User: Which surface of the target does this antibody Fv cover? The target is a TfoX N-terminal domain-containing protein from Nitrososphaera sp.

Target: MEKEQELFASIVKKMSRHKGVKAGRMMSAPGITSGGKVFAFYWKKEMIFRLGKEFDAVAFGLKEWHLLNPFKERPPMAGWFCVPYSESRHWEELARRALKALRASGPSV

Starting heavy and light chains: VH: EVQLVESGGGLVQPGGSLRLSCAASGFKLSDYDAHWVRQAPGKGLEWVGALILDGYAVYNSNLKSRFTISRDTSKNTVYLQMNSLRAEDTAVYYCAREKSDVESTELTYWGQGTLVTVSS VL: DIQMTQSPSSLSASVGDRVTITCRASESISDLLSWYQQKPGKAPKLLIYNAKTLHSGVPSRFSGSGSGTDFTLTISSLQPEDFATYYCKQMGLFGATFGQGTKVEIK

The two are predicted to dock like this:
């Protein structure tokens, strides 16, 4: 297993200690869920986090990041942040923030 | 028991519109990705699209401009809105739910399908 | 878009035969390939996911192999209930593609 995938797996394990948090998938991507909802997933050496529209990646200290953009003819998905392995020292904290954001977003969480 | 029941199929003229419904029972639709797959008579399976990530729709690139997938979680129902219908859209339309575990999200639960016929 | 090419498009076989169906992806899809079985008038059923893993309840005479671009479904000893059409499918992050299908007919 590649180093990037090993780090992701360790984060999933740590995050699963939170009540209601489980390993899961987003389509073919391995991911992390709370109450069945994906808040982070791994794809091609990046982690993707549901951080919300108000998250300020620059103020947080990310040097490399971008919004998830599945279709170039549509705007990027506001609130979904792709963070490469070069920023992976932040992945665990970003996962915690994504979980907090999911739980704060309404009664469906 | 997980069940999916498609409805809304029928005969429609080219250029027309039709909305298909997929009523889900035995699970909460908001907890799973829902997919549409179609099959023209005597032909193979074609993936139409899915709802993922809090209801974000993804589509087969050949169909995305004419078809819209949405849901109503209060009715536990997913929809396929089809516009500008063509004869090649004649097919049985299936809705399907993912396996949804750590190993796979492959399609393990399927409805019976609903037939759409586009004919002048 | 990733294209999936199955071969053969159809084959005839007898009960007890070993049947092999191939699927080729237009680019590497790692092991993210599944196989489905469909009988006339019925919805497809999942057989194999992640190229080689049997879905629950699938008989052990079914097996999958391959990774990257070339994949194979094998039925080691064909049974009467195995006459059906078989599809491979790839699923990426935001899309999926079926192969054209392989019809397995009784000889």
């Amino acid at each position: 297993m590649e180093k990037e995938q090993e780090l992701f797996a360790s984060i999933v394990k740590k995050m699963s200690r939170h009540k209601g948090v489980k390993a899961g998938r987003m389509m073919s991507a391995p991911g992390i869920t709370s109450g069945g909802k994906v808040f982070a997933f791994y794809w091609k050496k990046e982690m993707i986090f549901r951080l919300g529209k108000e998250f300020d990646a620059v103020a947080f200290g990310l040097k490399e990041w971008h919004l998830l953009n599945p279709f170039k003819e549509r705007p990027p998905m506001a609130g979904w942040f792709c963070v490469p392995y070069s920023e992976s020292r932040h992945w665990e904290e970003l996962a915690r923030r994504a979980l907090k954001a999911l739980r704060a977003s309404g009664p469906s969480v | 028991e997980v069940q999916l029941v498609e409805s809304g199929g029928g005969l429609v003229q080219p250029g027309g519109s039709l909305r298909l419904s997929c009523a889900a029972s035995g699970f909460k639709l908001s907890d799973y990705d829902a997919h549409w797959v179609r099959q023209a008579p005597g032909k193979g399976l074609e993936w139409v699209g899915a709802l993922i990530l809090d209801g974000y729709a993804v589509y087969n690139s050949n169909l995305k401009s004419r078809f819209t997938i949405s849901r109503d979680t209060s009715k536990n129902t997913v929809y396929l809105q089809m516009n500008s219908l063509r004869a090649e859209d004649t097919a049985v339309y299936y809705c399907a739910r993912e396996k949804s575990d750590v190993e796979s999200t492959e399609l393990t639960y399927w409805g019976q399908g609903t037939l759409v016929t586009v004919s002048s | 878009d990733i294209q999936m090419t199955q071969s053969p498009s159809s084959l005839s076989a007898s009960v007890g035969d070993r049947v092999t169906i191939t699927c080729r992806a237009s680019e590497s899809i790692s092991d993210l390939l599944s196989w489905y079985q469909q009988k006339p008038g019925k919805a497809p059923k999942l057989l194999i996911y992640n190229a080689k893993t049997l879905h629950s309840g699938v008989p052990s005479r079914f097996s999958g192999s391959g990774s990257g671009t070339d994949f194979t479904l094998t039925i080691s000893s064909l049974q009467p209930e195995d006459f059906a059409t078989y599809y491979c499918k790839q699923m990426g992050l935001f899309g999926a593609t079926f192969g054209q299908g392989t019809k397995v007919e009784i000889k």

Model: It covers strand residues R25 and M26, the adjoining loop at M27 and S28, aromatic F41, W43 and W80, charged R50, and a loop bearing P70, F71, R74 and M77. Binder residues are marked heavy or light and numbered sequentially along each chain; all others belong to the target. No binder here has been made or tested, so structures and binding effects alike are predictions.

User: In CDR-H2, heavy L53 rests on M26, M77 and W80, and heavy D54 pairs with R50. In CDR-L3, light G92 hydrogen-bonds to S28, backbone to backbone. Is heavy L53V/D54T with light G92L affinity-enhancing, reducing or neutral?

Model: Strongly affinity-reducing, by prediction. No reliable binding arrangement emerges. A shorter hydrophobic side chain and a lost charge may both contribute. The starting design remains the running best.

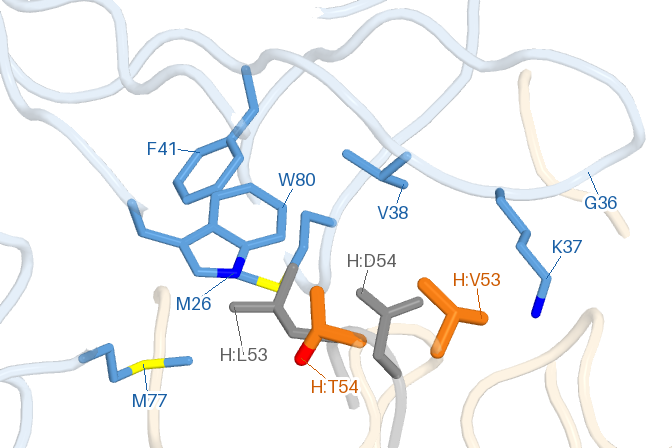
Heavy L53V/D54T is overlaid on the earlier pose near M26, M77 and W80, with old side chains gray, new ones orange and target residues blue. These views use one predicted model apiece and draw its polar contacts as dashes; the discussion ignores those that don't recur across predictions.

User: Heavy T105 in CDR-H3 touches R25 and M27, light L32 in CDR-L1 touches S28 and W43, and light L93 touches M26, F41 and W43. Does heavy T105S with light L32T/L93G bind less well?

Model: No, it is predicted to bind better and becomes the running best. Heavy S105 keeps M27, light T32 keeps S28, and light G93 makes a backbone hydrogen bond to S28. Light F94 gains W43. Smaller side chains may let the loops settle closer, though no single edit can take the credit.

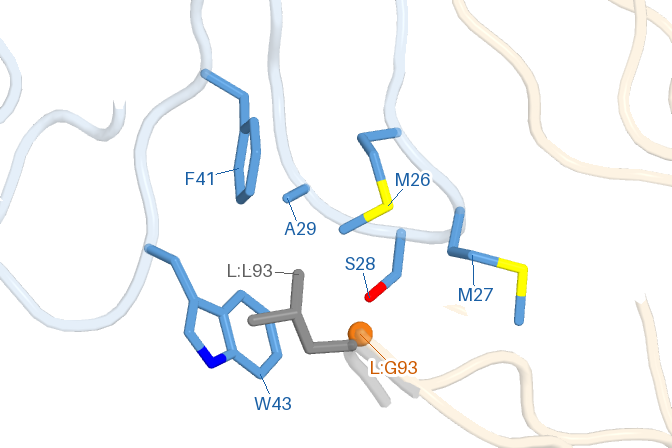
Light L93G is shown with M26, S28, F41 and W43.

User: In CDR-H3, heavy K99 and heavy V102 now lack steady contacts, while the heavy E103 backbone bonds to R25. Does heavy K99S/V102P/E103R reduce the hold?

Model: No, the predicted hold becomes firmer, and these edits carry forward. Heavy P102 bonds backbone to backbone with R25, heavy R103 only grazes it, and heavy S99 makes no steady contact. Proline may stiffen the loop in a shape that suits the strand.

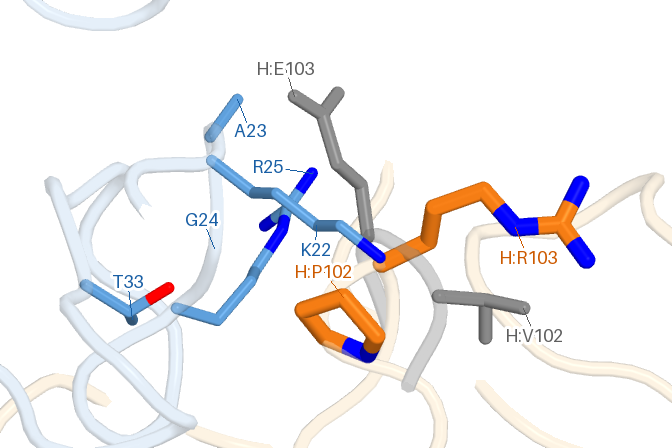
Heavy V102P/E103R is shown beside A23, G24 and R25.

User: Heavy E98 and heavy S100 have no steady partners, and light M91 lies against M27 and S28. Would heavy E98T/S100D with light M91I compromise the hold?

Model: Unlikely; it is expected to tighten, making this the running best. Light I91 keeps both contacts, and the heavy edits still make no steady ones. Heavy P102 gains T33, while heavy H35 loses M27 and heavy I52 loses M26. These contacts do not clearly explain the gain.

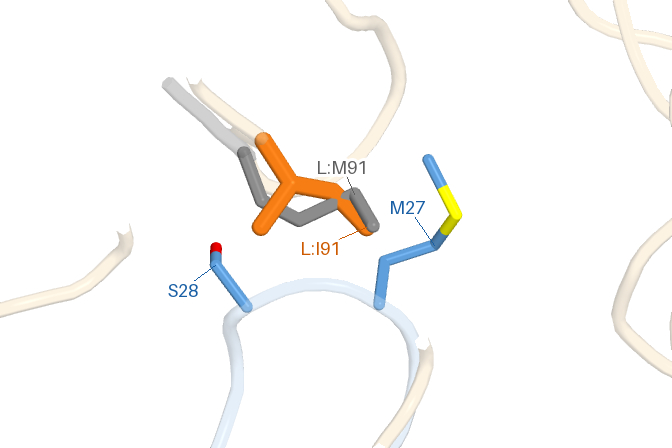
Light M91I is shown against M27 and S28.

User: Heavy L53 sits among M26, F41, M77 and W80, heavy Y59 brushes R74, and light F94 spans M26, W43, P70 and F71. Does heavy L53P/Y59R with light F94Y weaken or strengthen the association?

Model: It weakens it greatly in the prediction, leaving no dependable pose. Proline may distort CDR-H2, and tyrosine brings a hydroxyl to a nonpolar patch. The running best stands.

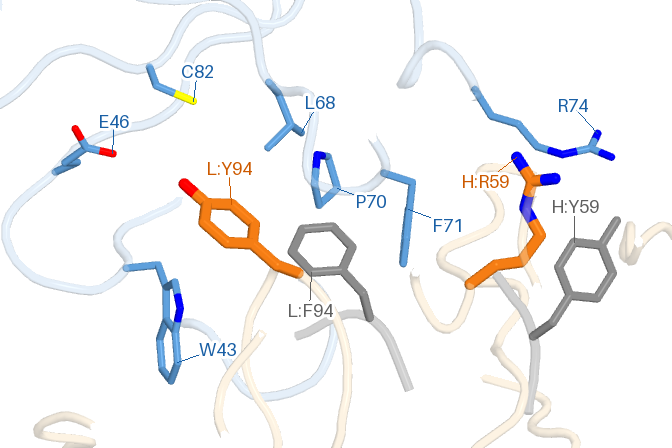
Light F94Y and heavy Y59R are shown with W43, P70, F71 and R74.

User: Heavy I52 contacts M27, heavy Y59 skims R74, and light T32 meets S28. How would you categorise heavy I52E/Y59W with light T32S?

Model: As sharply affinity-reducing in the model, so it is dropped. The binder finds no convincing placement. One plausible cost is putting a carboxylate against the greasy side chain of M27.

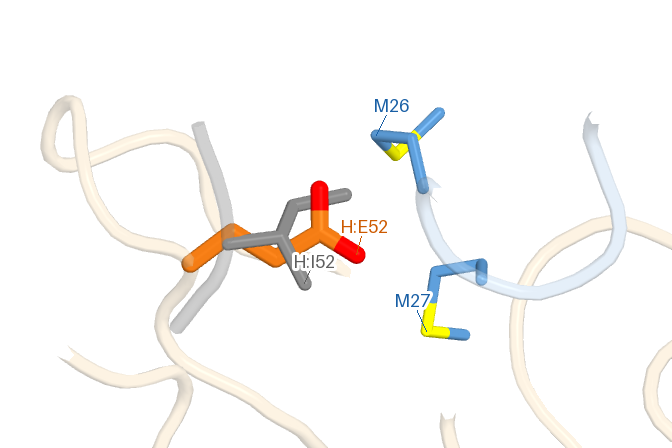
Heavy I52E is overlaid on the earlier pose beside M26 and M27.

User: Heavy S105 touches M27 and bonds to its backbone, while light G92 and light G93 both bond to S28. Does heavy S105T with light G92P/G93R bind less well than the running best?

Model: Yes, far less well by prediction, and it is set aside. Heavy T105 touches R25 and M27 without the hydrogen bond. Light P92 keeps a bond to S28, but light R93 trades its own for W43 contact. The thinner hydrogen bonding along this target loop probably matters.

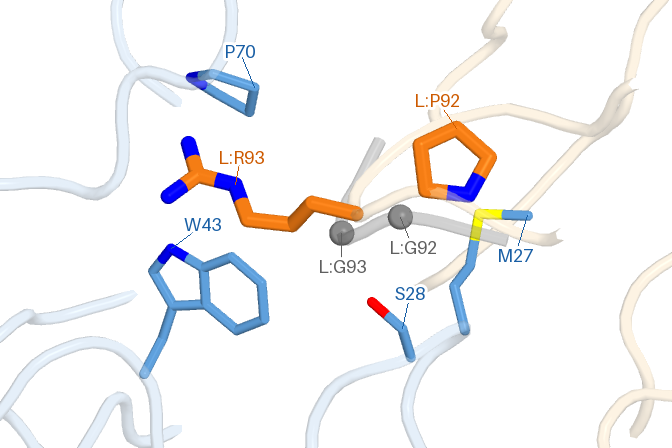
Light G92P/G93R is shown near M27, S28 and W43.

User: Light N50 in CDR-L2 grazes R25, light G93 bonds to S28, and light F94 covers M26, W43, P70 and F71. Does light N50D/G93V/F94E reduce the hold?

Model: Yes, the computed hold falls steeply, so nothing is kept. Light D50 still only grazes R25. Light V93 retains its bond and reaches W43, but light E94 has no steady partner and light G92 loses its S28 bonds. Glutamate seems a poor substitute for a ring on this hydrophobic surface.

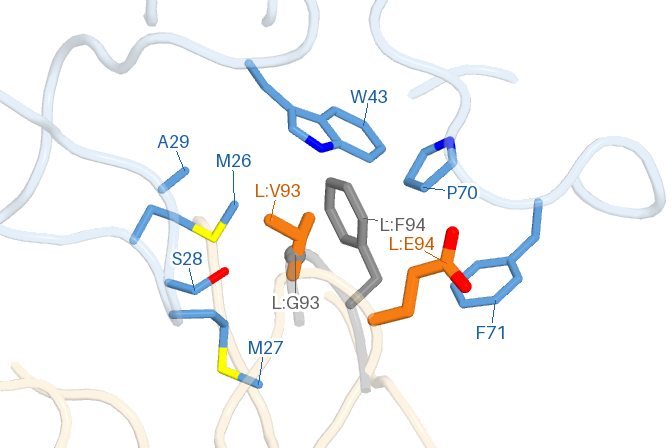
Light G93V/F94E is shown with S28, W43, P70 and F71.

User: Heavy Y56 lies against P70, F71, R74 and M77, heavy S105 bonds to M27, and light N50 brushes R25. Would heavy Y56P/S105Q with light N50F compromise the hold?

Model: Yes, severely, according to the prediction, and the running best stays. The pose shifts, with heavy P56 on M26, M77 and W80, and heavy L53 displaced from M26 and M77. Heavy Q105 touches M27 without the bond, and light F50 finds no steady partner. Proline likely cannot replace tyrosine's broad face.

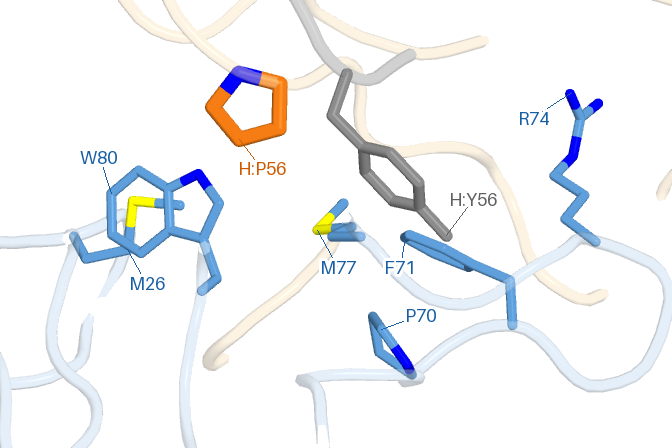
Heavy Y56P is shown among M26, F71, M77 and W80.

User: Heavy L53 occupies the M26, F41, M77 and W80 cluster. Heavy R103 skims A23 through R25, and light G95 skims M27. Does heavy L53Y/R103S with light G95I weaken or strengthen the association?

Model: It is predicted to weaken it substantially and is discarded. Heavy Y53 moves to K37 and V38, and heavy D54 loses its salt bridge to K37. Heavy S103 bonds to R25 and light I95 reaches F71, apparently without compensating. The ring may be too large for leucine's site.

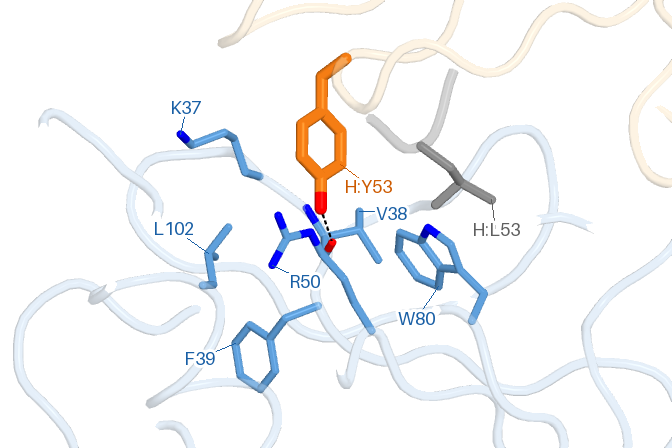
Heavy L53Y is shown near K37, V38 and W80, with the old binder overlaid on the new pose.

User: Heavy L53 has that same cluster, the heavy A57 backbone bonds to R74, and heavy P102 meets R25 and T33. Which category fits heavy L53W/A57E/P102T?

Model: Strongly affinity-reducing, as modelled, so the running best is unchanged. Heavy W53 relocates to K37, V38, R50 and L102. Heavy E57 forms a salt bridge with R74, and heavy T102 bonds to A23 instead of R25. Like tyrosine, tryptophan leaves the cluster, again suggesting a size limit.

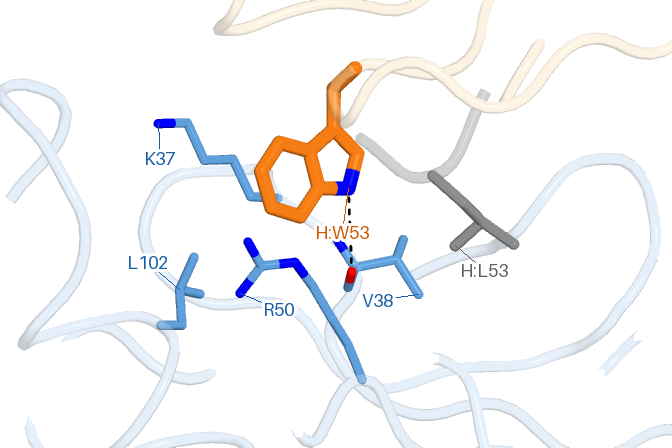
Heavy L53W is shown near K37, V38 and R50, with the old binder overlaid on the new pose.

User: Heavy D54 bridges K37 and R50 and hydrogen-bonds to W80. Heavy P102 bonds to R25, and light G92 to S28. Does heavy D54F/P102Y with light G92L bind less well?

Model: Yes, predicted binding is much poorer, with no trustworthy pose, and the candidate is dropped. Phenylalanine cannot make aspartate's salt bridges, and the added bulk may crowd the other two sites.

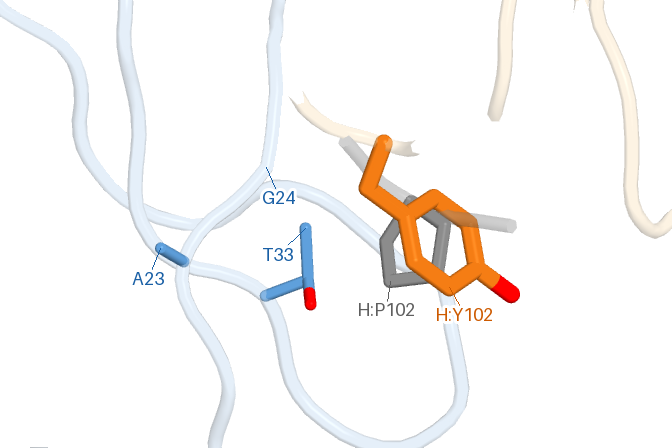
Heavy P102Y is shown beside A23, G24 and T33.

User: Heavy A57 bonds to R74, light D31 pairs with R25, and light I91 rests on M27 and S28. Does heavy A57R with light D31S/I91F reduce the hold?

Model: Yes, the expected hold drops markedly, and none of these carries forward. Heavy R57 and light F91 keep the old contacts, but light S31 loses the salt bridge and light G92 its backbone-to-backbone bond with S28. The missing charge and crowding by phenylalanine are both plausible causes.

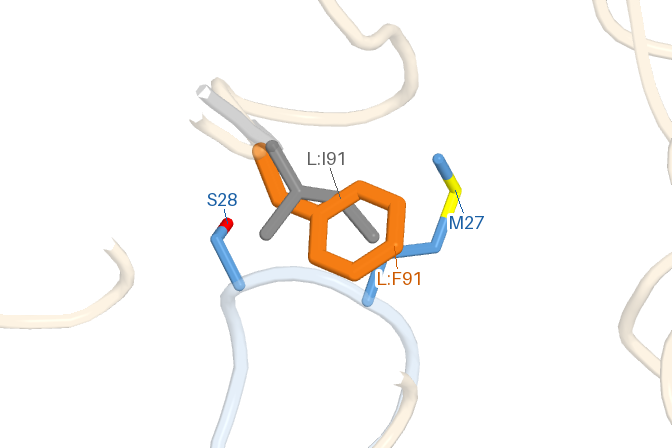
Light I91F is shown against M27 and S28.

User: Heavy Y56 covers P70, F71, R74 and M77, while heavy R103 and light G95 only brush the target near R25 and M27. Would heavy Y56R/R103S with light G95R compromise the hold?

Model: Yes, it is predicted to suffer greatly, so the running best stays. The binder docks differently, with heavy R56 bonded to S10, heavy S103 grazing H18 and R96, and light R95 without steady contact. Arginine probably fits poorly on a nonpolar patch bordered by R74.

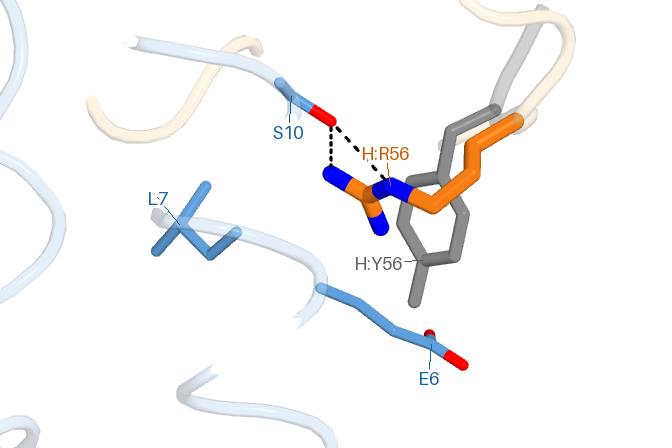
Heavy Y56R is shown near E6, L7 and S10, with the old binder overlaid on the new pose.

User: Heavy D54 engages K37, R50 and W80, heavy Y56 covers the P70 to M77 loop, and heavy Y59 grazes R74. Does heavy D54Q/Y56Q/Y59H weaken or strengthen the association?

Model: It weakens the modelled association a great deal and is set aside. Heavy Q54 makes just a hydrogen bond to R50, heavy Q56 keeps only M77, and heavy H59 still grazes R74. Neutral amides seem to replace neither the charge nor the ring.

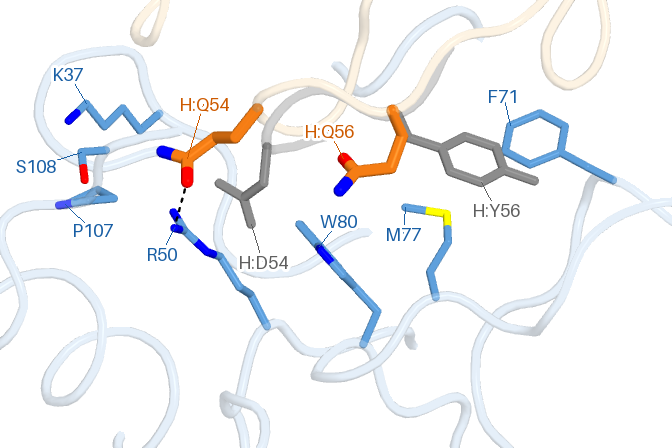
Heavy D54Q/Y56Q is shown with K37, R50, F71 and M77.

User: Heavy D54 pairs with K37 and R50, light D31 pairs with R25, and light G93 bonds to S28. How do you categorise heavy D54G with light D31E/G93Y?

Model: Heavily affinity-reducing, by prediction, and it is not kept. The pose shifts: heavy G54 bonds to the G36 backbone, and light E31 loses R25 despite retaining its charge. Light Y93 reaches F41, W43, L68 and P70, but that packing apparently cannot offset the lost salt bridges and the displacement of heavy L53.

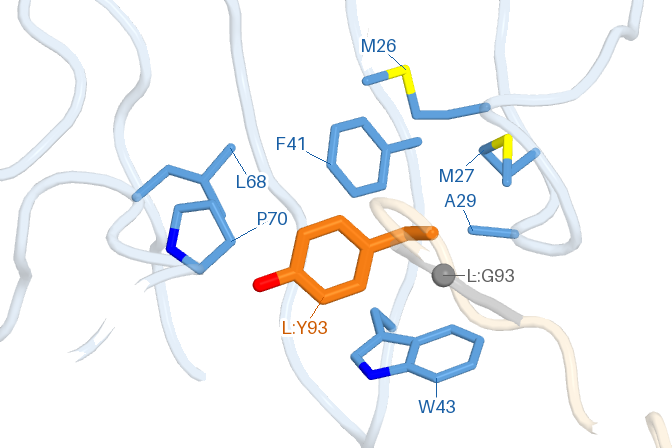
Light G93Y is shown among F41, W43, L68 and P70.

User: Heavy Y56 lies on P70, F71, R74 and M77, light D31 pairs with R25, and light T32 touches S28. Does heavy Y56G with light D31N/T32E bind less well?

Model: Yes, much less well in the prediction, leaving the running best in place. Heavy G56 merely brushes M77, and heavy A57 loses its R74 bond. Light E32 takes over the R25 salt bridge from light N31, which makes the missing tyrosine the likelier cause.

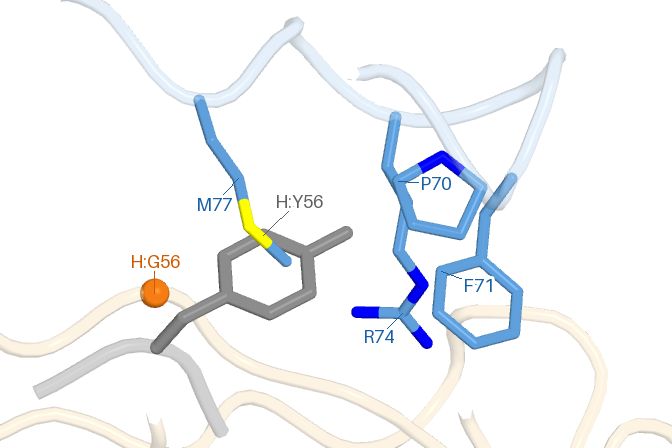
Heavy Y56G is shown with P70, F71, R74 and M77.

User: Heavy E106 has no steady contact, light G92 bonds to S28, and light G95 skims M27. Does heavy E106D with light G92K/G95T reduce the hold?

Model: No, the predicted hold is about the same, and the running best stays. Heavy D106 has no steady partner, light K92 only grazes S28, light T95 brushes M27 and F71, and light F94 loses F71. The contacts do not explain this tolerance, but glycine at light 92 appears not to be essential.

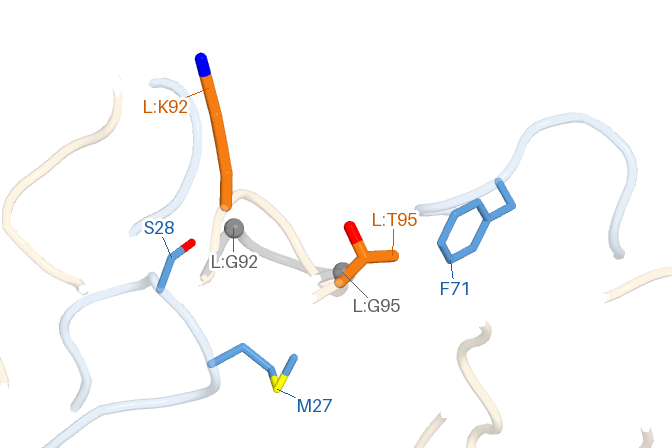
Light G92K/G95T is shown near M27, S28 and F71.

User: Which design is best overall?

Model: The one carrying heavy E98T/K99S/S100D/V102P/E103R/T105S and light L32T/M91I/L93G. It is predicted to bind far better than the start, with a confidently modelled interface.

Its sequence: VH: EVQLVESGGGLVQPGGSLRLSCAASGFKLSDYDAHWVRQAPGKGLEWVGALILDGYAVYNSNLKSRFTISRDTSKNTVYLQMNSLRAEDTAVYYCARTSDDPRSSELTYWGQGTLVTVSS VL: DIQMTQSPSSLSASVGDRVTITCRASESISDTLSWYQQKPGKAPKLLIYNAKTLHSGVPSRFSGSGSGTDFTLTISSLQPEDFATYYCKQIGGFGATFGQGTKVEIK

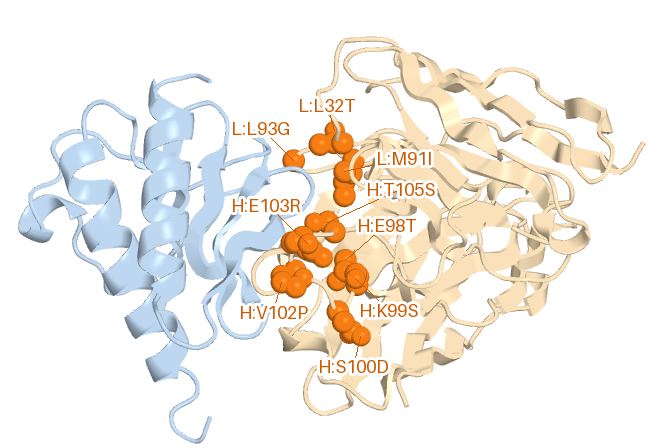
The final complex shows the target in pale blue, the binder in pale orange and side chains that differ from the start as orange spheres.

User: What does this target want from a binder?

Model: Every candidate combines several edits, so individual preferences are inferences. In CDR-H2, the predictions favor a medium aliphatic leucine at heavy 53 for M26, F41, M77 and W80, a negatively charged aspartate at heavy 54 for K37 and R50, and an aromatic tyrosine at heavy 56 for the P70 to M77 loop. Light 94 suits phenylalanine, spanning M26, W43, P70 and F71.

Around M27 and S28, they favor isoleucines at heavy 52 and light 91, with small residues close by: serine at heavy 105, threonine at light 32 and glycine at light 93. R25 is met by the backbone of proline at heavy 102 and by aspartate at light 31.

They disfavor large rings at heavy 53, losing the charge at heavy 54 or the ring at heavy 56, bulk at light 93, and acidic side chains on the hydrophobic contacts at heavy 52 and light 94.